Scientist: The surface this antibody Fv covers is a patch of helices, loops and a short strand on a GNAT family acetyltransferase from Sporolactobacillus terrae.

The target sequence is: MIRSAIPSDILALKDLCTQLGYEEKEAAIKQRLHYILNNPDNGFFVYEAQSGCVCGWAHIFGKHFLEGVYAELGGIVVDHAHRRQGIGRQLLEACEHWAVQHSYSELRVRSGGTREQAHQFYLQLGYENIKWQKVFKRRLT

The starting design is: VH: QVQLQESGAGLVKPSETLSLTCGVAGGSMRGYYWSWIRQPPGKGLEWIGEIFNSGNAYYNPSLKSRVTISVDTSKSQFSLKLSSVTAADTAVYYCARDGDPNDLLNGLLYWGQGTLVTVSS VL: DIQMTQSPSILSASVGDRVTITCRASQSISTGVAWYQQKPGKAPTLVIYDSKLLQSGVPSRFSGTESGTEFTLTISSLQPDDFATYYCQQPSPGRWTFGQGTKLEIK

In silico complex, binder last:
Amino acid sequence: MIRSAIPSDILALKDLCTQLGYEEKEAAIKQRLHYILNNPDNGFFVYEAQSGCVCGWAHIFGKHFLEGVYAELGGIVVDHAHRRQGIGRQLLEACEHWAVQHSYSELRVRSGGTREQAHQFYLQLGYENIKWQKVFKRRLT
Amino acid sequence: QVQLQESGAGLVKPSETLSLTCGVAGGSMRGYYWSWIRQPPGKGLEWIGEIFNSGNAYYNPSLKSRVTISVDTSKSQFSLKLSSVTAADTAVYYCARDGDPNDLLNGLLYWGQGTLVTVSS
Amino acid sequence: DIQMTQSPSILSASVGDRVTITCRASQSISTGVAWYQQKPGKAPTLVIYDSKLLQSGVPSRFSGTESGTEFTLTISSLQPDDFATYYCQQPSPGRWTFGQGTKLEIK
Repeated sequence: MIRSAIPSDILALKDLCTQLGYEEKEAAIKQRLHYILNNPDNGFFVYEAQSGCVCGWAHIFGKHFLEGVYAELGGIVVDHAHRRQGIGRQLLEACEHWAVQHSYSELRVRSGGTREQAHQFYLQLGYENIKWQKVFKRRLT
Repeated sequence: QVQLQESGAGLVKPSETLSLTCGVAGGSMRGYYWSWIRQPPGKGLEWIGEIFNSGNAYYNPSLKSRVTISVDTSKSQFSLKLSSVTAADTAVYYCARDGDPNDLLNGLLYWGQGTLVTVSS
Repeated sequence: DIQMTQSPSILSASVGDRVTITCRASQSISTGVAWYQQKPGKAPTLVIYDSKLLQSGVPSRFSGTESGTEFTLTISSLQPDDFATYYCQQPSPGRWTFGQGTKLEIK
């Protein structure tokens, strides 16, 4: 079942990140989740299986710029052993619903330029490919 | 874009072990399942098994006693061993990638070209 | 275990025909099925996923449906490039099962 995340979900969320190769400290994930859960402009959903296992998550948040406002999908992750049960689609739908409930008129998804299948998936769901961008990073410490 | 390529001996003697490696280029192995599928000449597709990058593997029950799949993410490779082969194991063997971490993009999109392995004296 | 039964095993048709290939699951499955096209000497290619969604680059004459445990692949107006063998696949976690295949031949 889809529900909002709670602080006790931390260990499960850390385990899910590890599956993707994100070796984050528990304390860092705890701090980020705390920020997200206490920010009304963020939605963070989990899928809880009948076993009580938290086996997926999704993050949606509002972006507010002077020139425009939209919701953005932060990510979707499903436990590898629970894939192919429709969990990813349920999480995506929960994020779309959240965006509508919070009066966003559009939802944006960022997808890497080499992920052709992902691009076609979103197009078939009615998303429009509106631009591409380069991302530059500078360390500040 | 992800590219897969099977390699290994194309001829294996009866009772020996069939051994294949699939090299993965153009992307990380992490977060995905990696599959082996075979097709005897003139016959349908048969799923052999799959492995997650952590080492968790699942096998077709009809082959389970003879099959081992392994993964080496540091070499971007995964492998198949099928023991005690007979002529019935002659087939084209394919490797493939399955499962997206977001669970939205399911299906075997990326396949290797396939390699024929013949079991013969 | 979920078994996938395809029918027919061989389908003879002409360019321009509408054809339907059926795949039946032995029990309910939680997600849709995938459909693959295979030409001689080549690896299979994904045509439909999640029962109804077309893979990138697949012509719109291909479509899929699901009803209970029954899944179909339909080609609305056959083209020469469509003569191939088609497989369904159920993607249950930890267990993948292909149907036995349908060979679509020119009449």

How do they meet?

Colleague: The structures here are modeled, so every effect on binding is a prediction rather than a measurement. Antibody residues carry HC or LC for heavy or light chain, numbered sequentially along each; unprefixed residues are the target's. The third HC binding loop lies across Val78, Gly88 and Phe121, with salt bridges to Arg84 and Arg115. The other HC loops gather around His80, while the LC reaches Arg84 and the helix bearing Phe121.

Scientist: What does LC Gln55His do in the first round?

Colleague: It is expected to enhance affinity, and becomes the running best. In the second LC loop, glutamine only grazes Gln117. Histidine grazes both Gln117 and Gln120, and neighboring LC Ser56 gains contact with Glu116. The benefit may come from how the loop settles against this helix.

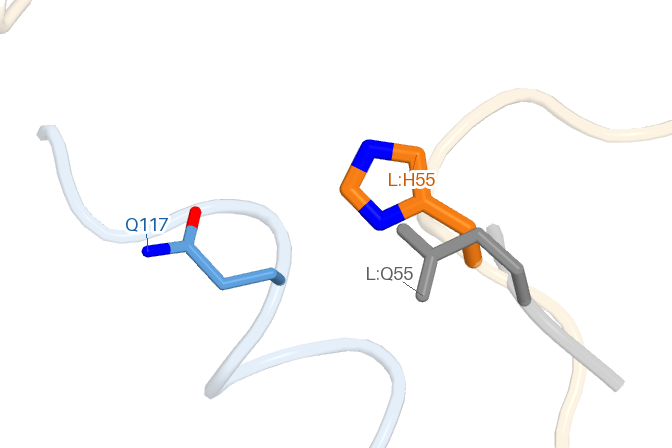
LC Gln55His beside target Gln117, with the old side chain gray, the new one orange and the target blue. Throughout, dashed lines are the polar contacts of just the one model drawn; a bond that most other predictions lack is treated as absent in the text.

Scientist: How about HC Asn102Ser with LC Thr31Val?

Colleague: This pair is also expected to enhance affinity, so both are carried forward. The smaller serine still rests against Ile76. Valine, in the first LC loop, swaps a hydroxyl for a methyl and stays against Arg84 and Gln85. LC Asp50 loses its salt bridge to Arg89, so the contacts don't explain the gain.

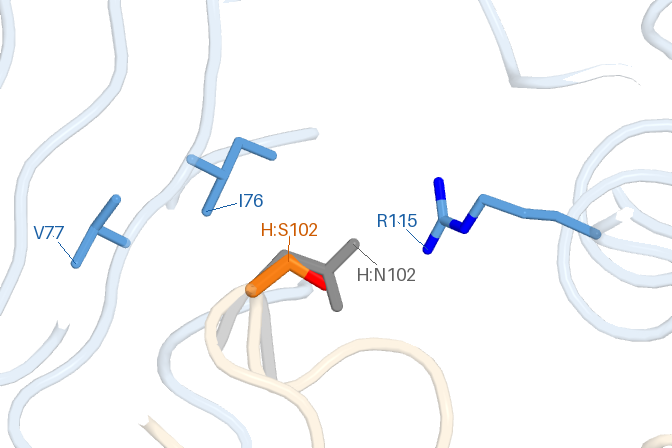
HC Asn102Ser with target Ile76, Val77 and Arg115.

Scientist: What happens with HC Leu104Phe?

Colleague: It is expected to reduce affinity sharply, and leucine stays. Leucine nestles among Gly88, Arg89, Leu92 and Phe121. The ring leaves Arg89 and reaches Ile76, Ala118 and Tyr122, but adjacent HC Asp103 loses its hydrogen bonds to the backbone of Ile87 and Gly88. The extra bulk probably displaces that polar anchor.

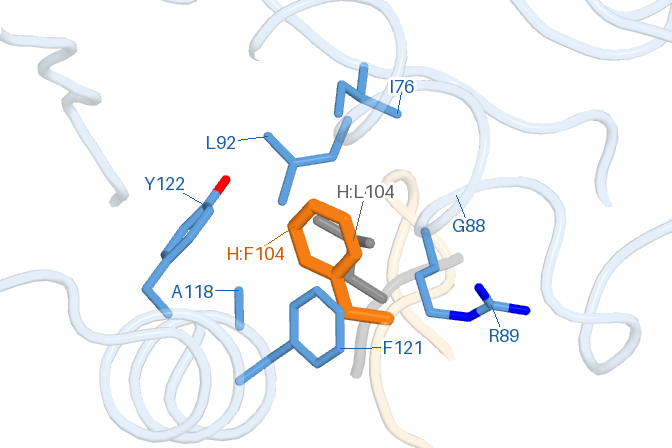
HC Leu104Phe among target Ile76, Gly88, Leu92, Phe121 and Tyr122.

Scientist: And HC Asn106Pro, in the same loop?

Colleague: A large reduction in affinity is expected, so it is dropped. The asparagine's backbone hydrogen bond to Gln117 gives way to a proline contact with Arg84. Proline lacks an amide hydrogen and restricts the backbone, either of which could disfavor it here.

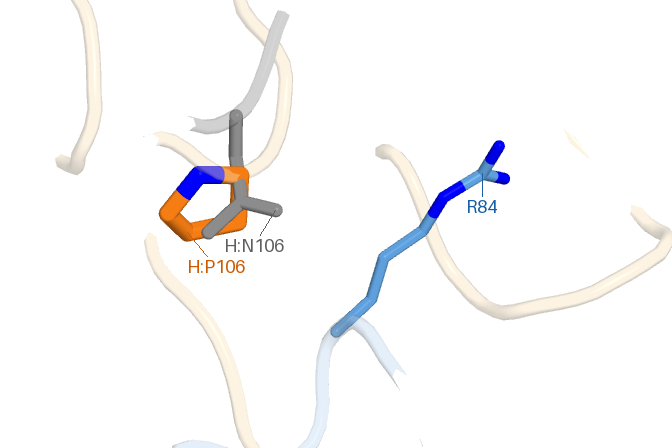
HC Asn106Pro beside target Arg84.

Scientist: What of HC Tyr32Phe together with HC Leu104Thr?

Colleague: They are expected to reduce affinity greatly, and neither is kept. Either aromatic ring in the first HC loop merely brushes Arg83. Threonine retains only Phe121 of leucine's partners, and HC Leu105 loses Ala118 and Phe121. A short, polar side chain plausibly underfills this hydrophobic patch, though the mutations aren't separated.

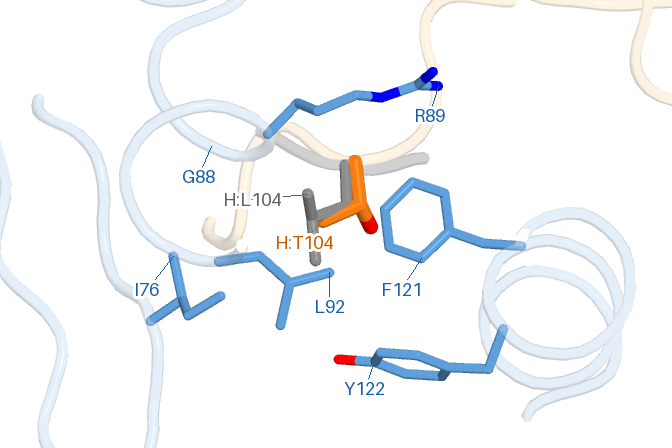
HC Leu104Thr with target Gly88, Arg89, Leu92 and Phe121.

Scientist: How does the round with HC Ser102Gly and HC Leu105Asp go?

Colleague: Expected affinity is much reduced, and the running best stands. Serine contacts Ile76, and leucine lies against Gln117, Ala118 and Phe121, but the variant cannot be placed reliably. Glycine might loosen the loop, and burying aspartate against a hydrophobic surface could be costly.

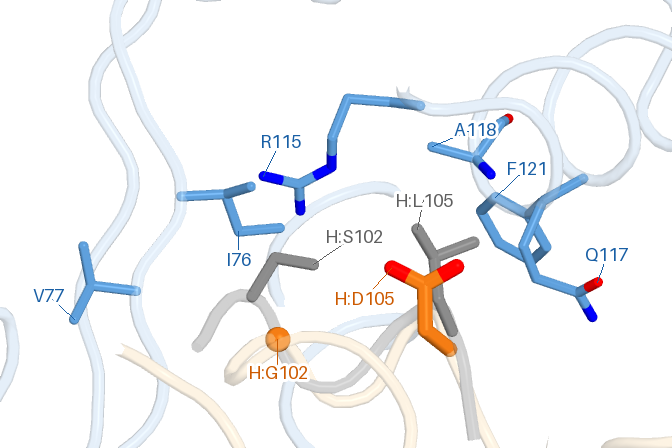
HC Leu105Asp and HC Ser102Gly with target Ile76, Gln117, Ala118 and Phe121.

Scientist: What about HC Asp100Thr plus HC Asp103Lys?

Colleague: That combination is expected to reduce affinity severely and is set aside. In the running best, HC Asp100 pairs with Arg115, while HC Asp103 hydrogen-bonds to the backbone of Arg84, Ile87 and Gly88. The variant's binding geometry is uncertain. Still, threonine cannot form a salt bridge, and lysine cannot accept those hydrogen bonds and may be repelled by the nearby arginines.

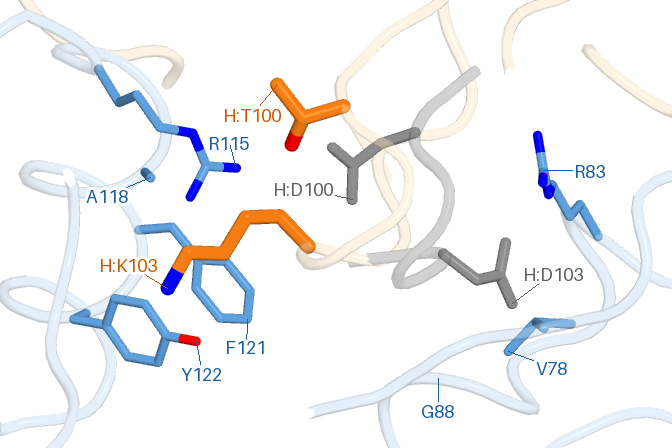
HC Asp103Lys and HC Asp100Thr overlaid on the earlier design's pose, with target Val78, Arg83, Gly88 and Arg115.

Scientist: What does LC Ser56Asn do?

Colleague: It is expected to leave affinity about unchanged, so serine remains. Asparagine keeps the contact with Glu116 and adds a hydrogen bond to it. That bond may only repay the cost of taking both groups away from water.

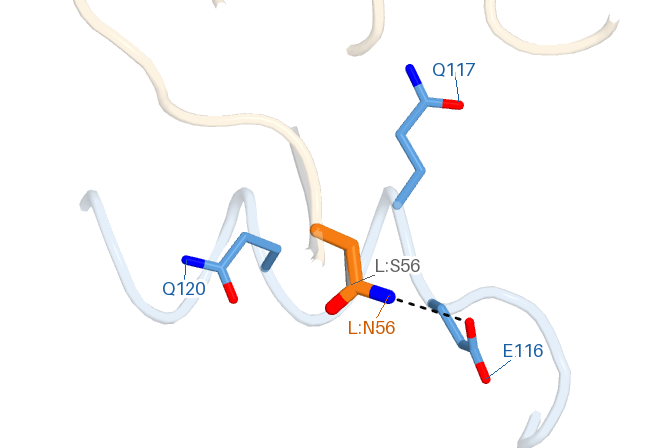
LC Ser56Asn near target Glu116, Gln117 and Gln120.

Scientist: And HC Ser102Arg with LC Ser56Thr?

Colleague: Together they are expected to reduce affinity substantially, and both are discarded. Threonine trades Glu116 for hydrogen bonds to Gln120. Arginine still touches Ile76, but HC Asp103 loses its packing against Gly88, and HC Leu104 shifts from Arg89 and Leu92 toward Tyr122. The long arginine may crowd the loop, although its effect isn't isolated.

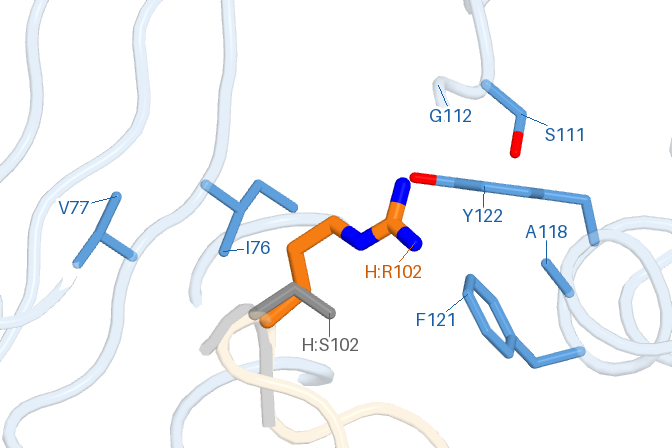
HC Ser102Arg among target Ile76, Val77, Phe121 and Tyr122.

Scientist: What comes of HC Arg30Ser and LC His55Gln?

Colleague: These are expected to reduce affinity, so the running best holds. Arginine in the first HC loop rests on Gly21, whereas serine only skims Gln19, Leu20 and Gly21. The restored glutamine adds a hydrogen bond to Gln117, yet it undoes the first round's favorable mutation. Both changes may contribute.

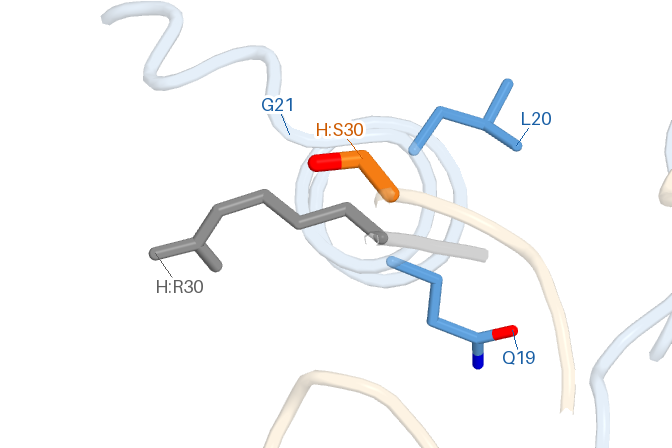
HC Arg30Ser beside target Gln19, Leu20 and Gly21.

Scientist: Suppose LC His55Gln comes with HC Leu104Phe instead?

Colleague: The pair is expected to reduce affinity steeply and isn't retained. Glutamine touches Gln117 more lightly than histidine does. Phenylalanine exchanges Arg89 and Leu92 for Ile76 and Tyr122, and HC Asp103 no longer fits against Gly88. Since HC Leu104Phe alone has a similarly large effect, it is probably the main cause.

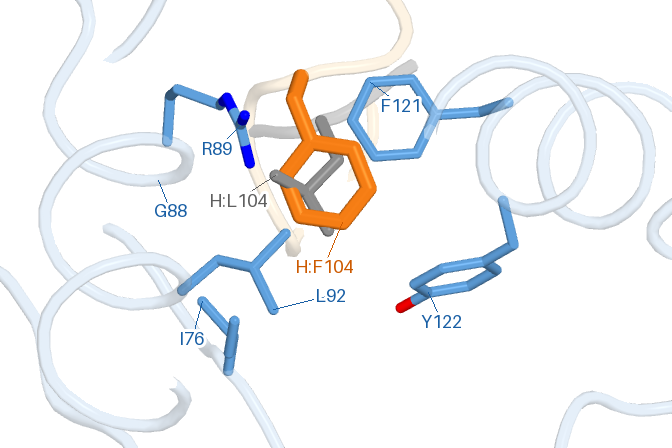
HC Leu104Phe with target Ile76, Gly88, Arg89, Leu92 and Tyr122.

Scientist: How do HC Gly31Ala and HC Leu104Tyr fare?

Colleague: Greatly reduced affinity is expected, so neither goes forward. Glycine's backbone hydrogen-bonds to Arg83, and leucine fills the space between Gly88 and Phe121. No dependable arrangement emerges for the variant. Tyrosine may crowd the site as phenylalanine seems to, while alanine could strain the first HC loop.

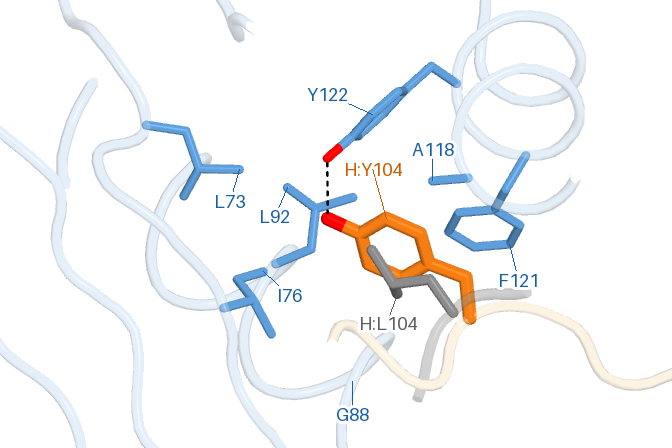
HC Leu104Tyr among target Ile76, Gly88, Leu92, Phe121 and Tyr122.

Scientist: What about HC Asn53Val with HC Asp103Gly?

Colleague: They are expected to reduce affinity by a wide margin, leaving the running best as it is. Asparagine in the second HC loop brushes Gln19, while valine finds no consistent partner. Glycine gives up the hydrogen bonds to Arg84, Ile87 and Gly88 and scarcely reaches Val78 or Arg83. Losing a carboxylate cradled by backbone amides seems the likelier cause.

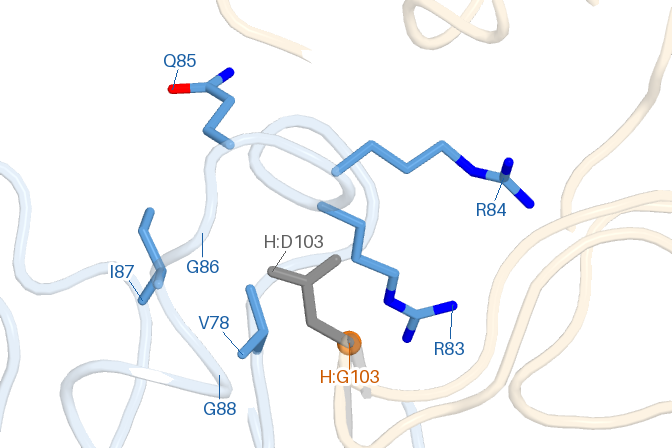
HC Asp103Gly beside target Val78 and the stretch from Arg83 to Gly88.

Scientist: And the round combining HC Phe52Gln and LC Pro91Trp?

Colleague: It is expected to reduce affinity strongly, and both mutations are dropped. Phenylalanine lies against Gln19 and His80; glutamine hydrogen-bonds to His80 but leaves Gln19. Nearby, HC Gly31 and HC Tyr33 lose hydrogen bonds to Arg83 and His80, respectively, although HC Glu50 gains bonds to both. Tryptophan contacts Arg84, as proline does. The new polar contacts may not make up for the old fit, or tryptophan may be too bulky.

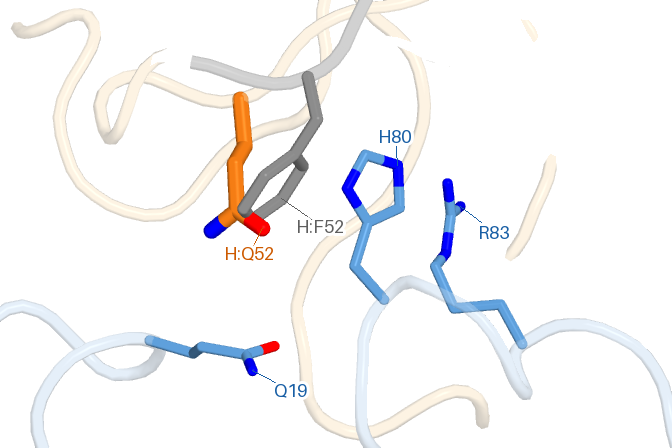
HC Phe52Gln with target Gln19, His80 and Arg83.

Scientist: What happens with LC Leu54His and LC Trp96Asp?

Colleague: They are expected to enhance affinity, and both join the running best. Histidine preserves leucine's backbone hydrogen bond to Gln124 and adds one from its side chain. In the third LC loop, aspartate replaces tryptophan's packing against Arg84 with a salt bridge. Both plausibly suit their polar partners better, but their shares are unknown.

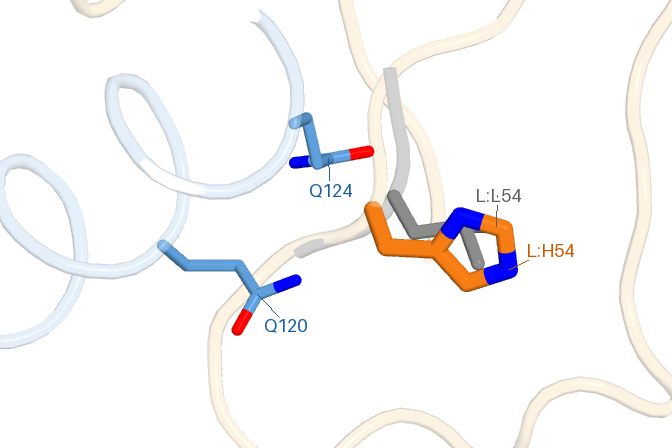
LC Leu54His near target Gln120 and Gln124.

Scientist: Which design is best overall?

Colleague: The one carrying HC Asn102Ser with LC Thr31Val, LC Leu54His, LC Gln55His and LC Trp96Asp. Together these are expected to enhance affinity greatly over the start, and the interface is modeled with confidence.

Its sequence is: VH: QVQLQESGAGLVKPSETLSLTCGVAGGSMRGYYWSWIRQPPGKGLEWIGEIFNSGNAYYNPSLKSRVTISVDTSKSQFSLKLSSVTAADTAVYYCARDGDPSDLLNGLLYWGQGTLVTVSS VL: DIQMTQSPSILSASVGDRVTITCRASQSISVGVAWYQQKPGKAPTLVIYDSKLHHSGVPSRFSGTESGTEFTLTISSLQPDDFATYYCQQPSPGRDTFGQGTKLEIK

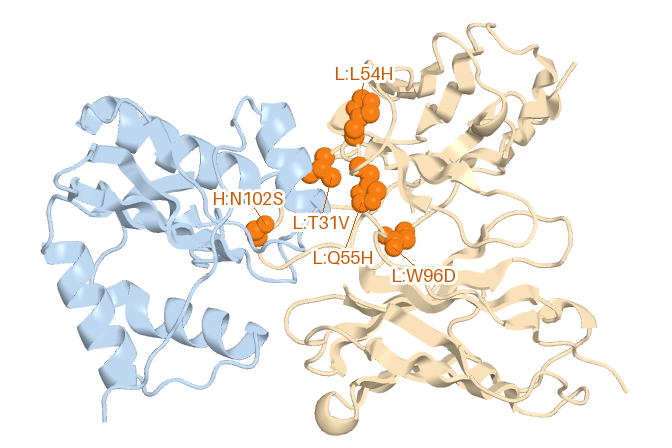
The whole final complex, with the target pale blue, the binder pale orange and side chains that differ from the start as orange spheres.

Scientist: So what does this target want from a binder?

Colleague: The predictions favor a closely fitted third HC loop. HC Asp103 supplies a carboxylate for the target backbone around Gly88, while HC Leu104 and HC Leu105 supply medium-sized aliphatic side chains for the Phe121 patch. Small, polar HC Ser102 and the backbone hydrogen bond of HC Asn106 flank them.

Around that core, the favored design meets arginines with acids: HC Asp98 and LC Asp96 at Arg84, and HC Asp100 at Arg115. It keeps aromatic HC Phe52 against His80, and offers LC His54 and LC His55 to the helix glutamines.

The predictions disfavor phenylalanine in place of HC Leu104 and proline in place of HC Asn106. Paired mutations also argue, less directly, against tyrosine or threonine for HC Leu104, glycine or arginine for HC Ser102, an acid for HC Leu105, and removing the HC Asp103 carboxylate. Added contacts appear to be worth little when they disturb that core.